# Fitting an antibody to a charged surface on an XRE family regulator

How does an antibody grip a surface crowded with charges? Our target is a bacterial XRE family transcriptional regulator, and the site mixes lysines, glutamates and an arginine with a few hydrophobic residues, spread over helices and loops. Charged groups are costly to pull out of water, yet they offer hydrogen bonds, and their carbon stems offer surface for packing. Every structure and outcome here comes from computation, not from an assay.

Here is the target: MPQSLHPLGSAIKKQREKLGLSQEKLAERCGFDRTYISMLERGRRNPSLLNLLKLAEGLETSVSVLTEVYNGTRTNQSRARSANTSRNSRA

And here is the starting antibody Fv: VH: EVKLVESGGDLVKPGGSLKLSCAASGFTFSDYSMSWVRQTPDKRLEWVATIGHLFDLKYYPDSVKGRFTISRDNAKNTLYLQMSSLKSEDTAMYYCARDEGYFSSFFAYWGQGTTVTVSS VL: DIELTQSPSSLTVTAGEKVTMSCKSSQSLYHDYLKENLLTWYQQKPGQPPKLLIYWASTRHSGVPDRFTGSGSGRDFTLTISSVQAEDLAVYYCQNDNIFYSTFGAGTKLELK

Co-folded model of the target and the binder:
Amino acid sequence: MPQSLHPLGSAIKKQREKLGLSQEKLAERCGFDRTYISMLERGRRNPSLLNLLKLAEGLETSVSVLTEVYNGTRTNQSRARSANTSRNSRA
Amino acid sequence: EVKLVESGGDLVKPGGSLKLSCAASGFTFSDYSMSWVRQTPDKRLEWVATIGHLFDLKYYPDSVKGRFTISRDNAKNTLYLQMSSLKSEDTAMYYCARDEGYFSSFFAYWGQGTTVTVSS
Amino acid sequence: DIELTQSPSSLTVTAGEKVTMSCKSSQSLYHDYLKENLLTWYQQKPGQPPKLLIYWASTRHSGVPDRFTGSGSGRDFTLTISSVQAEDLAVYYCQNDNIFYSTFGAGTKLELK
């Protein structure tokens, strides 16, 4: 349970620090307590969809971006194209 | 036709309070973030407050935070600005503006403004 | 806190001339998610509220004449009027249009000879 929430917590923290925001400033933007932000970043709270929407707005991004670390978690495809795709991303 | 009409501007003493209103028509009011922008006598423009449309989250610059409160009544298509602890530097023309952006905040529709004067 | 510096503070030109004015930001206005520069230009004629000209640095608002062009990125932005008309007499303001801490420049006043 806490392990599945750590990727989200890390994504929140990374984006907050990128914006130069304290946990208190982010909480103010979202209408949350600072303690709630702290717990989210540590993977100790499972936010509702409505709280994710508030977080995304306060972090100047979307729920899609915040949760993209969960994309492809259960993929079974062979990954021949991943090597070629990585080379193209430097263009 | 989008229309915004401000009212409630007055002469008030320093330390006083005043509530501004903005009547909106010609659009679905609840679908838009709304803002107050003021223009001081030296013609400088200053953002004063924004209220979101989904969660009514409120944003202010440090210069007015704690003294001003933006609010909305979607049933009445009305935006409000409650001002308290007024200072001489709050003297300005106050505009109501519809926010056109998502993550960005720019204004295609403005009212004609209402004048607030803070003087002894 | 993002400061916007507009230059020059005023311009006097003849109708038909090309006009260029600058807005410089103390920090980059590029928004990583939107992939846009959050810089807006307004025109304000005497006795009127501001009028939206350009948003996201270069996107002209509906109904704005083609002679108005916005350009630039990052910290340095320009509004160009390719052939100034008599009705373009106004003050021009730039805005950092981030939803959380929007700020305006001091304006550039355009006068005609």

Numbering runs sequentially along each chain, without a standard antibody scheme. At the start, CDR-H2 lies against target Arg29, Cys30, Leu53 and Lys54, while CDR-H3, CDR-L1 and CDR-L3 gather around target Glu60.

## Heavy-chain Asp99Ile and Ser105Ala

We begin in CDR-H3 with heavy-chain Asp99Ile and Ser105Ala, and the design ranks far higher than the start. Neither position holds a steady contact with the target, before or after, so direct contacts don't explain the gain. The pose does shift, perhaps because less polar residues reshape the loop. We can't divide the credit, and both replacements carry forward.

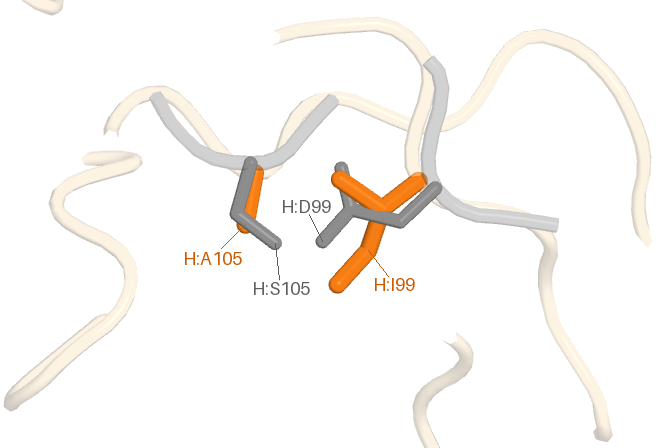
Heavy-chain Asp99Ile and Ser105Ala, with old side chains gray and new ones orange; target residues, blue in other close-ups, are too distant to appear. Here and below, any dashes link polar atoms that lie close in one sampled model; some don't hold up in repeat predictions, and the text doesn't count them.

## Heavy-chain Phe55Asn and light-chain Phe100Tyr

With heavy-chain Phe55Asn and light-chain Phe100Tyr, predicted affinity decreases sharply. In the best design so far, heavy-chain Phe55 rests on target Leu53 and Lys54, and light-chain Phe100, in CDR-L3, covers target Arg29, Glu57, Gly58 and Glu60. The variant can't be placed reliably. Both replacements add polarity at packing positions, and either could be responsible. We keep neither.

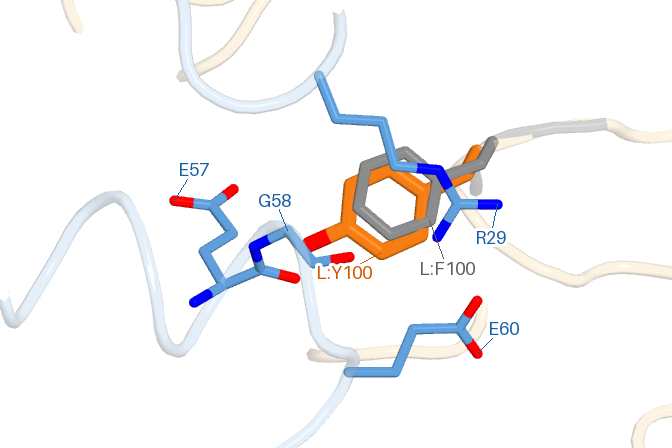
Light-chain Phe100Tyr, overlaid on the earlier pose, with target Arg29, Glu57, Gly58 and Glu60.

## Heavy-chain Leu57Tyr and light-chain Phe100Gln

This trial pairs heavy-chain Leu57Tyr with light-chain Phe100Gln, and it ranks far lower. Heavy-chain Leu57 normally sits against target Cys30 and Lys54, but the variant gives no trustworthy pose to compare. Tyrosine may crowd that spot, or glutamine may be a poor substitute for the light-chain ring. Both are dropped.

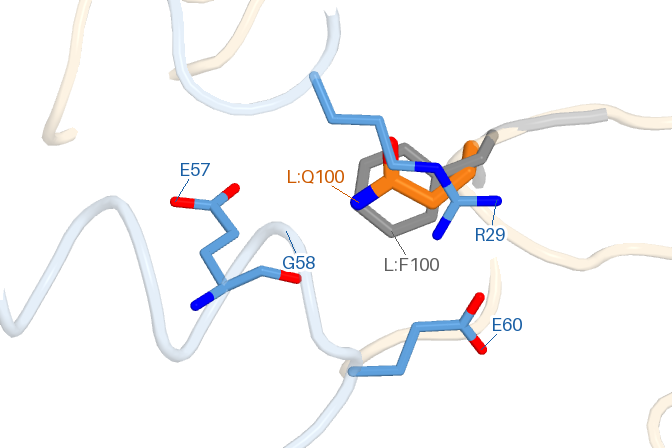
Light-chain Phe100Gln, superimposed on the earlier pose, beside target Arg29, Glu57, Gly58 and Glu60.

## Heavy-chain Phe103Leu

Back in CDR-H3, heavy-chain Phe103Leu is predicted to stabilize the complex. Phenylalanine touches target Glu57, Glu60 and Thr61, while leucine keeps just the glutamates. But the pose shifts. Heavy-chain Phe55 now reaches target Leu50, and heavy-chain Tyr59 and Tyr102 gain hydrogen bonds to the target backbone at Arg29 and Thr61, respectively. A smaller side chain that stays hydrophobic seems to let its neighbours settle in. This becomes the best design so far.

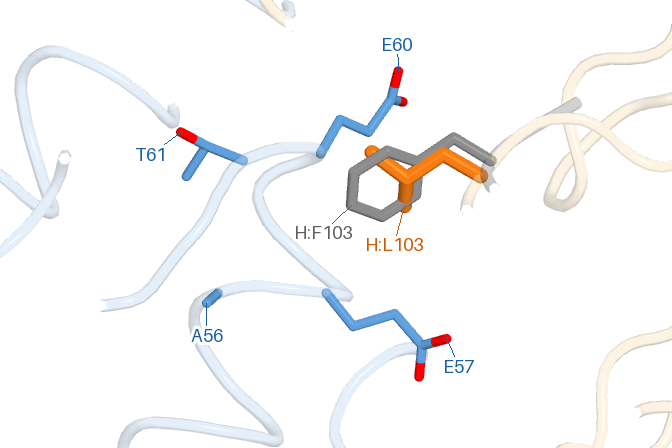
Heavy-chain Phe103Leu with target Ala56, Glu57, Glu60 and Thr61.

## Heavy-chain Asp56Gly

Heavy-chain Asp56Gly, in CDR-H2, leaves predicted affinity essentially unchanged. Neither residue makes a consistent target contact, which may be why removing the charge matters so little. We stay with aspartate.

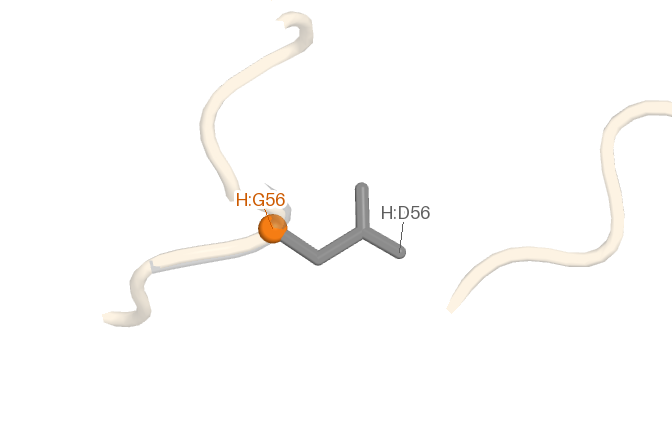
Heavy-chain Asp56Gly, with no target residue near enough to draw.

## Heavy-chain Leu103Asp

Next comes heavy-chain Leu103Asp, which is predicted to destabilize the complex severely. Leucine lies against target Glu57 and Glu60; with aspartate, the antibody's placement becomes uncertain. The likely trouble is a carboxylate facing other carboxylates, along with lost nonpolar packing. Leucine stays.

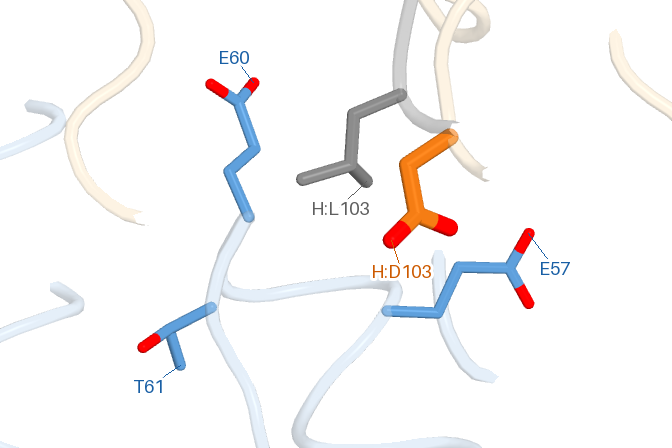
Heavy-chain Leu103Asp near target Glu57, Glu60 and Thr61.

## Light-chain Tyr33Ser

Over in CDR-L1, light-chain Tyr33Ser ranks lower. Tyrosine spreads across target Thr61, Ser62 and Val65. Serine keeps the Thr61 contact and forms hydrogen bonds to that residue and the target's Glu60 backbone. New hydrogen bonds must compete with bonds to water, and here they apparently don't repay the loss of the ring. We retain tyrosine.

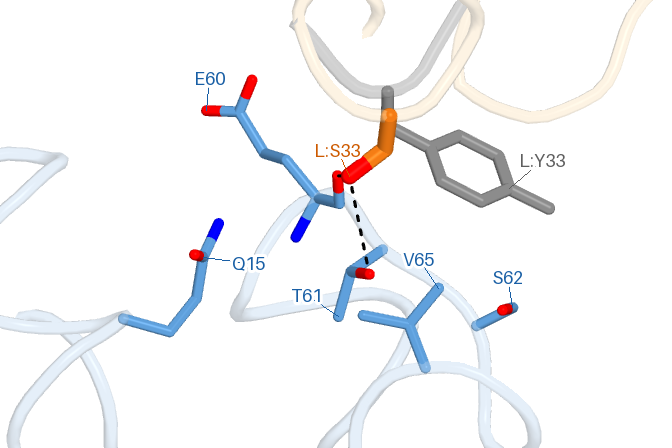
Light-chain Tyr33Ser with target Gln15, Glu60, Thr61, Ser62 and Val65.

## Heavy-chain Leu57Thr

With heavy-chain Leu57Thr, predicted affinity decreases. Leucine's packing against target Cys30 and Lys54 gives way to a glancing contact with target Arg29, and heavy-chain Tyr59 loses its backbone hydrogen bond there. Threonine is probably too short and polar for this patch, and it is set aside.

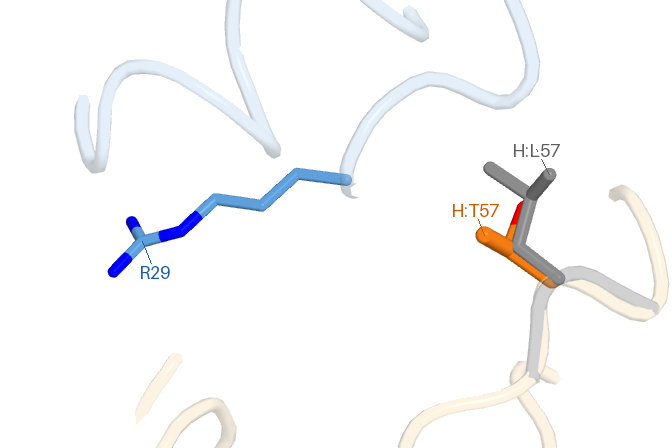
Heavy-chain Leu57Thr beside target Arg29, with the old binder overlaid on the new pose.

## Heavy-chain Leu103Glu

Heavy-chain Leu103Glu ranks far below the best design so far. Glutamate still touches target Glu60 but gives up target Glu57, and light-chain His31 loses its hydrogen bond to target Glu60. As with aspartate, charge repulsion is a plausible cause, and the extra carbon brings no rescue. We keep leucine.

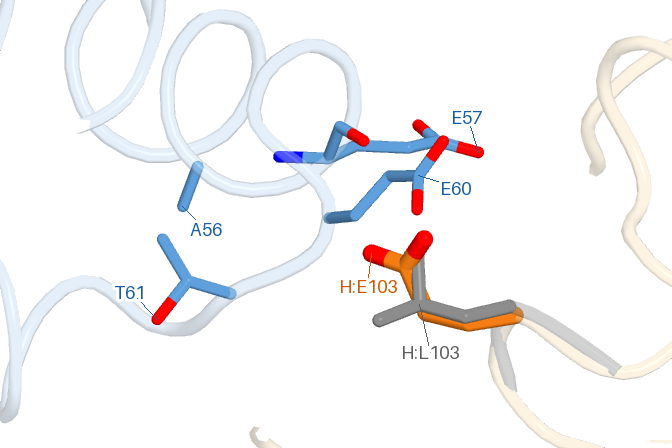
Heavy-chain Leu103Glu with target Ala56, Glu57, Glu60 and Thr61, the old binder superimposed on the new pose.

## Light-chain Phe100Leu

Light-chain Phe100Leu is predicted to destabilize the complex greatly. The ring spans target Arg29, Glu57, Gly58 and Glu60, and without it no dependable pose emerges. This time the position changes alone, and leucine's showing suggests that hydrophobicity isn't enough. A flat ring may suit the backbone that a glycine leaves exposed. Phenylalanine remains.

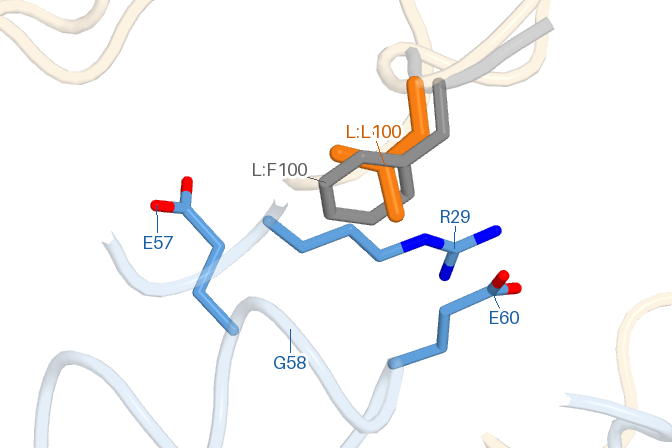
Light-chain Phe100Leu, placed on the earlier pose, among target Arg29, Glu57, Gly58 and Glu60.

## Heavy-chain Lys58Thr and Phe106Tyr

Combining heavy-chain Lys58Thr in CDR-H2 with Phe106Tyr in CDR-H3 gives a design that ranks about the same. Neither position engages the target steadily, before or after, and neither replacement carries forward.

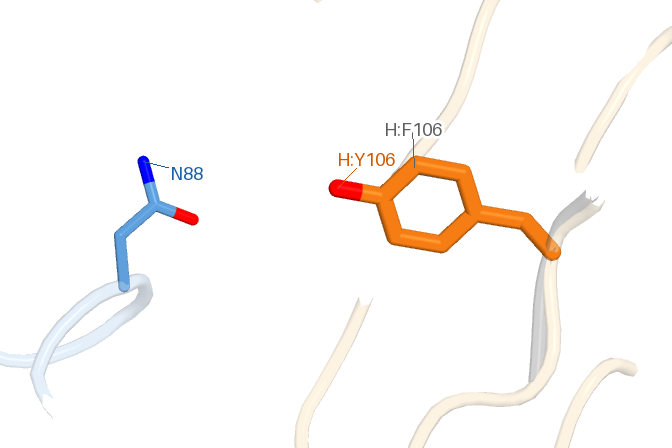
Heavy-chain Phe106Tyr and target Asn88, with the old binder aligned to the new pose.

## Heavy-chain Tyr59Glu and Leu103Lys

When heavy-chain Tyr59Glu and Leu103Lys arrive together, predicted affinity decreases steeply. You might expect salt bridges, but neither residue forms one. The glutamate only grazes target Arg29, losing tyrosine's packing and backbone hydrogen bond. The lysine leaves target Glu57 and Glu60 to touch target Thr61 and bond to its backbone, while the pose shifts and heavy-chain Tyr102 loses its own bond there. We can't separate the two effects, and both replacements are discarded.

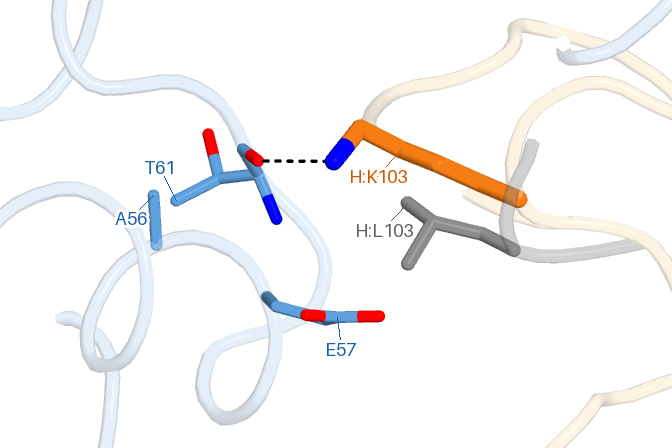
Heavy-chain Leu103Lys with target Ala56, Glu57 and Thr61, the old binder overlaid on the new pose.

## Light-chain Phe100Ile

Light-chain Phe100Ile ranks much lower. Isoleucine holds target Arg29 and Glu60 but misses Glu57 and Gly58. Elsewhere, heavy-chain Leu103 picks up target Thr61, and heavy-chain Tyr59 loses its bond to the target's Arg29 backbone. Again, a branched side chain seems unable to cover what the ring covers, so we keep phenylalanine.

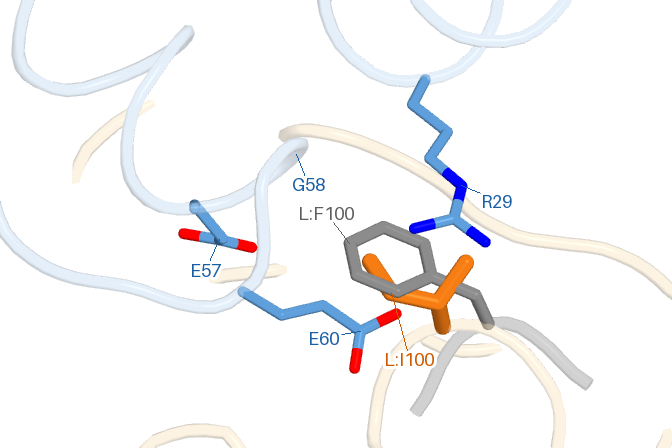
Light-chain Phe100Ile with target Arg29, Glu57, Gly58 and Glu60.

## Heavy-chain Tyr59His and light-chain Tyr101Thr

With heavy-chain Tyr59His and light-chain Tyr101Thr, predicted affinity increases. Histidine still leans on target Arg29, though without tyrosine's backbone hydrogen bond. In CDR-L3, the old tyrosine skims target Arg29 and Glu60, and threonine skims only Arg29. Heavy-chain Lys65, in the framework, gains packing against target Glu28. These modest changes don't clearly explain the gain or tell us which replacement earns it. Both join the best design so far.

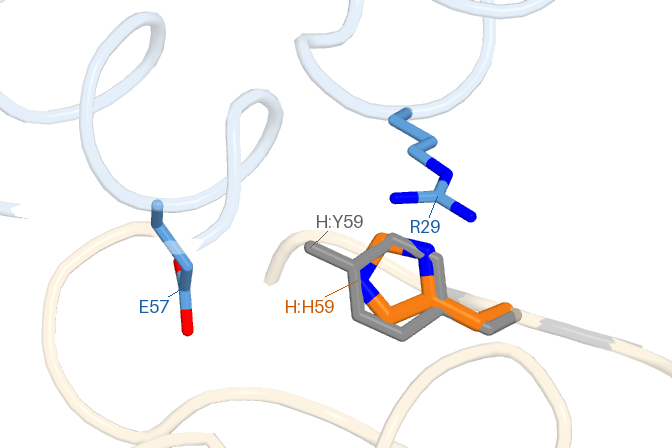
Heavy-chain Tyr59His beside target Arg29 and Glu57.

## Heavy-chain His59Tyr and Leu103Glu

Heavy-chain His59Tyr and Leu103Glu together are predicted to destabilize the complex strongly. The restored tyrosine keeps the contact with target Arg29 and adds a hydrogen bond to target Glu57, but the glutamate only brushes target Glu57, Glu60 and Thr61. As the pose shifts, heavy-chain Leu57 and Lys65 lose their packing against target Lys54 and Glu28, respectively, and heavy-chain Tyr102 loses its backbone bond. Glutamate is the likelier cause, given its earlier result alone. Neither replacement is kept.

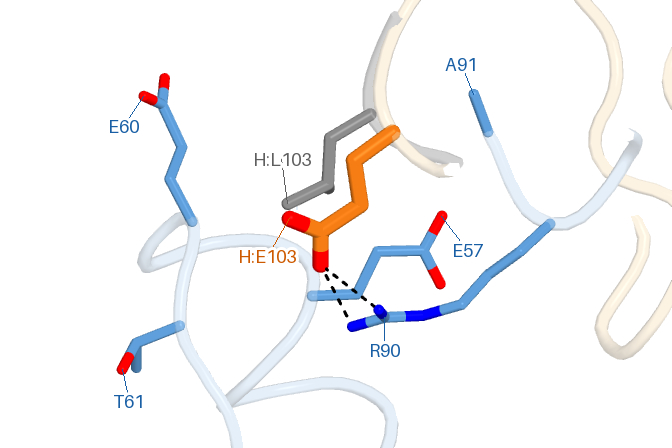
Heavy-chain Leu103Glu with target Glu57, Glu60, Thr61, Arg90 and Ala91, the old binder aligned to the new pose.

## What this target wants from a binder

The best design overall carries heavy-chain Tyr59His, Asp99Ile, Phe103Leu and Ser105Ala, plus light-chain Tyr101Thr. It ranks far higher than the start, and its interface is predicted with confidence.

Here is its sequence: VH: EVKLVESGGDLVKPGGSLKLSCAASGFTFSDYSMSWVRQTPDKRLEWVATIGHLFDLKHYPDSVKGRFTISRDNAKNTLYLQMSSLKSEDTAMYYCARIEGYLSAFFAYWGQGTTVTVSS VL: DIELTQSPSSLTVTAGEKVTMSCKSSQSLYHDYLKENLLTWYQQKPGQPPKLLIYWASTRHSGVPDRFTGSGSGRDFTLTISSVQAEDLAVYYCQNDNIFTSTFGAGTKLELK

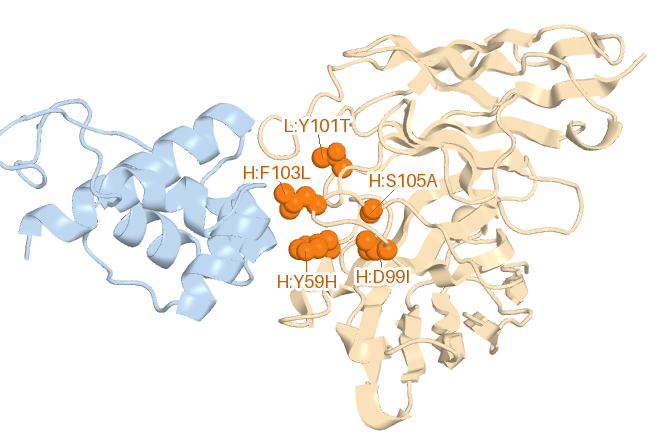
The whole final complex, with the target pale blue, the binder pale orange and side chains that differ from the start as orange spheres.

So, on this charged site, the predictions favor well-fitted nonpolar packing. They favor phenylalanine at light-chain 100, across target Arg29, Glu57, Gly58 and Glu60, and leucine at heavy-chain 103, against those same glutamates. They also prefer leucine at heavy-chain 57 and tyrosine at light-chain 33. The rings of heavy-chain Phe55 and His59 extend the packing, though neither position is tested alone. Away from direct contact, heavy-chain Ile99 and Ala105 are favored as a pair.

Polar contacts complete the modelled interface. Light-chain His31 and Asn98 hydrogen-bond to target Glu60, and heavy-chain Tyr102 to the target's Thr61 backbone. Salt bridges join light-chain Asp32 to target Lys18, and heavy-chain Lys65 to target Glu28.

What the predictions disfavor is an acid at heavy-chain 103, a branched aliphatic residue in place of the ring at light-chain 100, and small polar residues at heavy-chain 57 or light-chain 33, even where the swap brings new hydrogen bonds.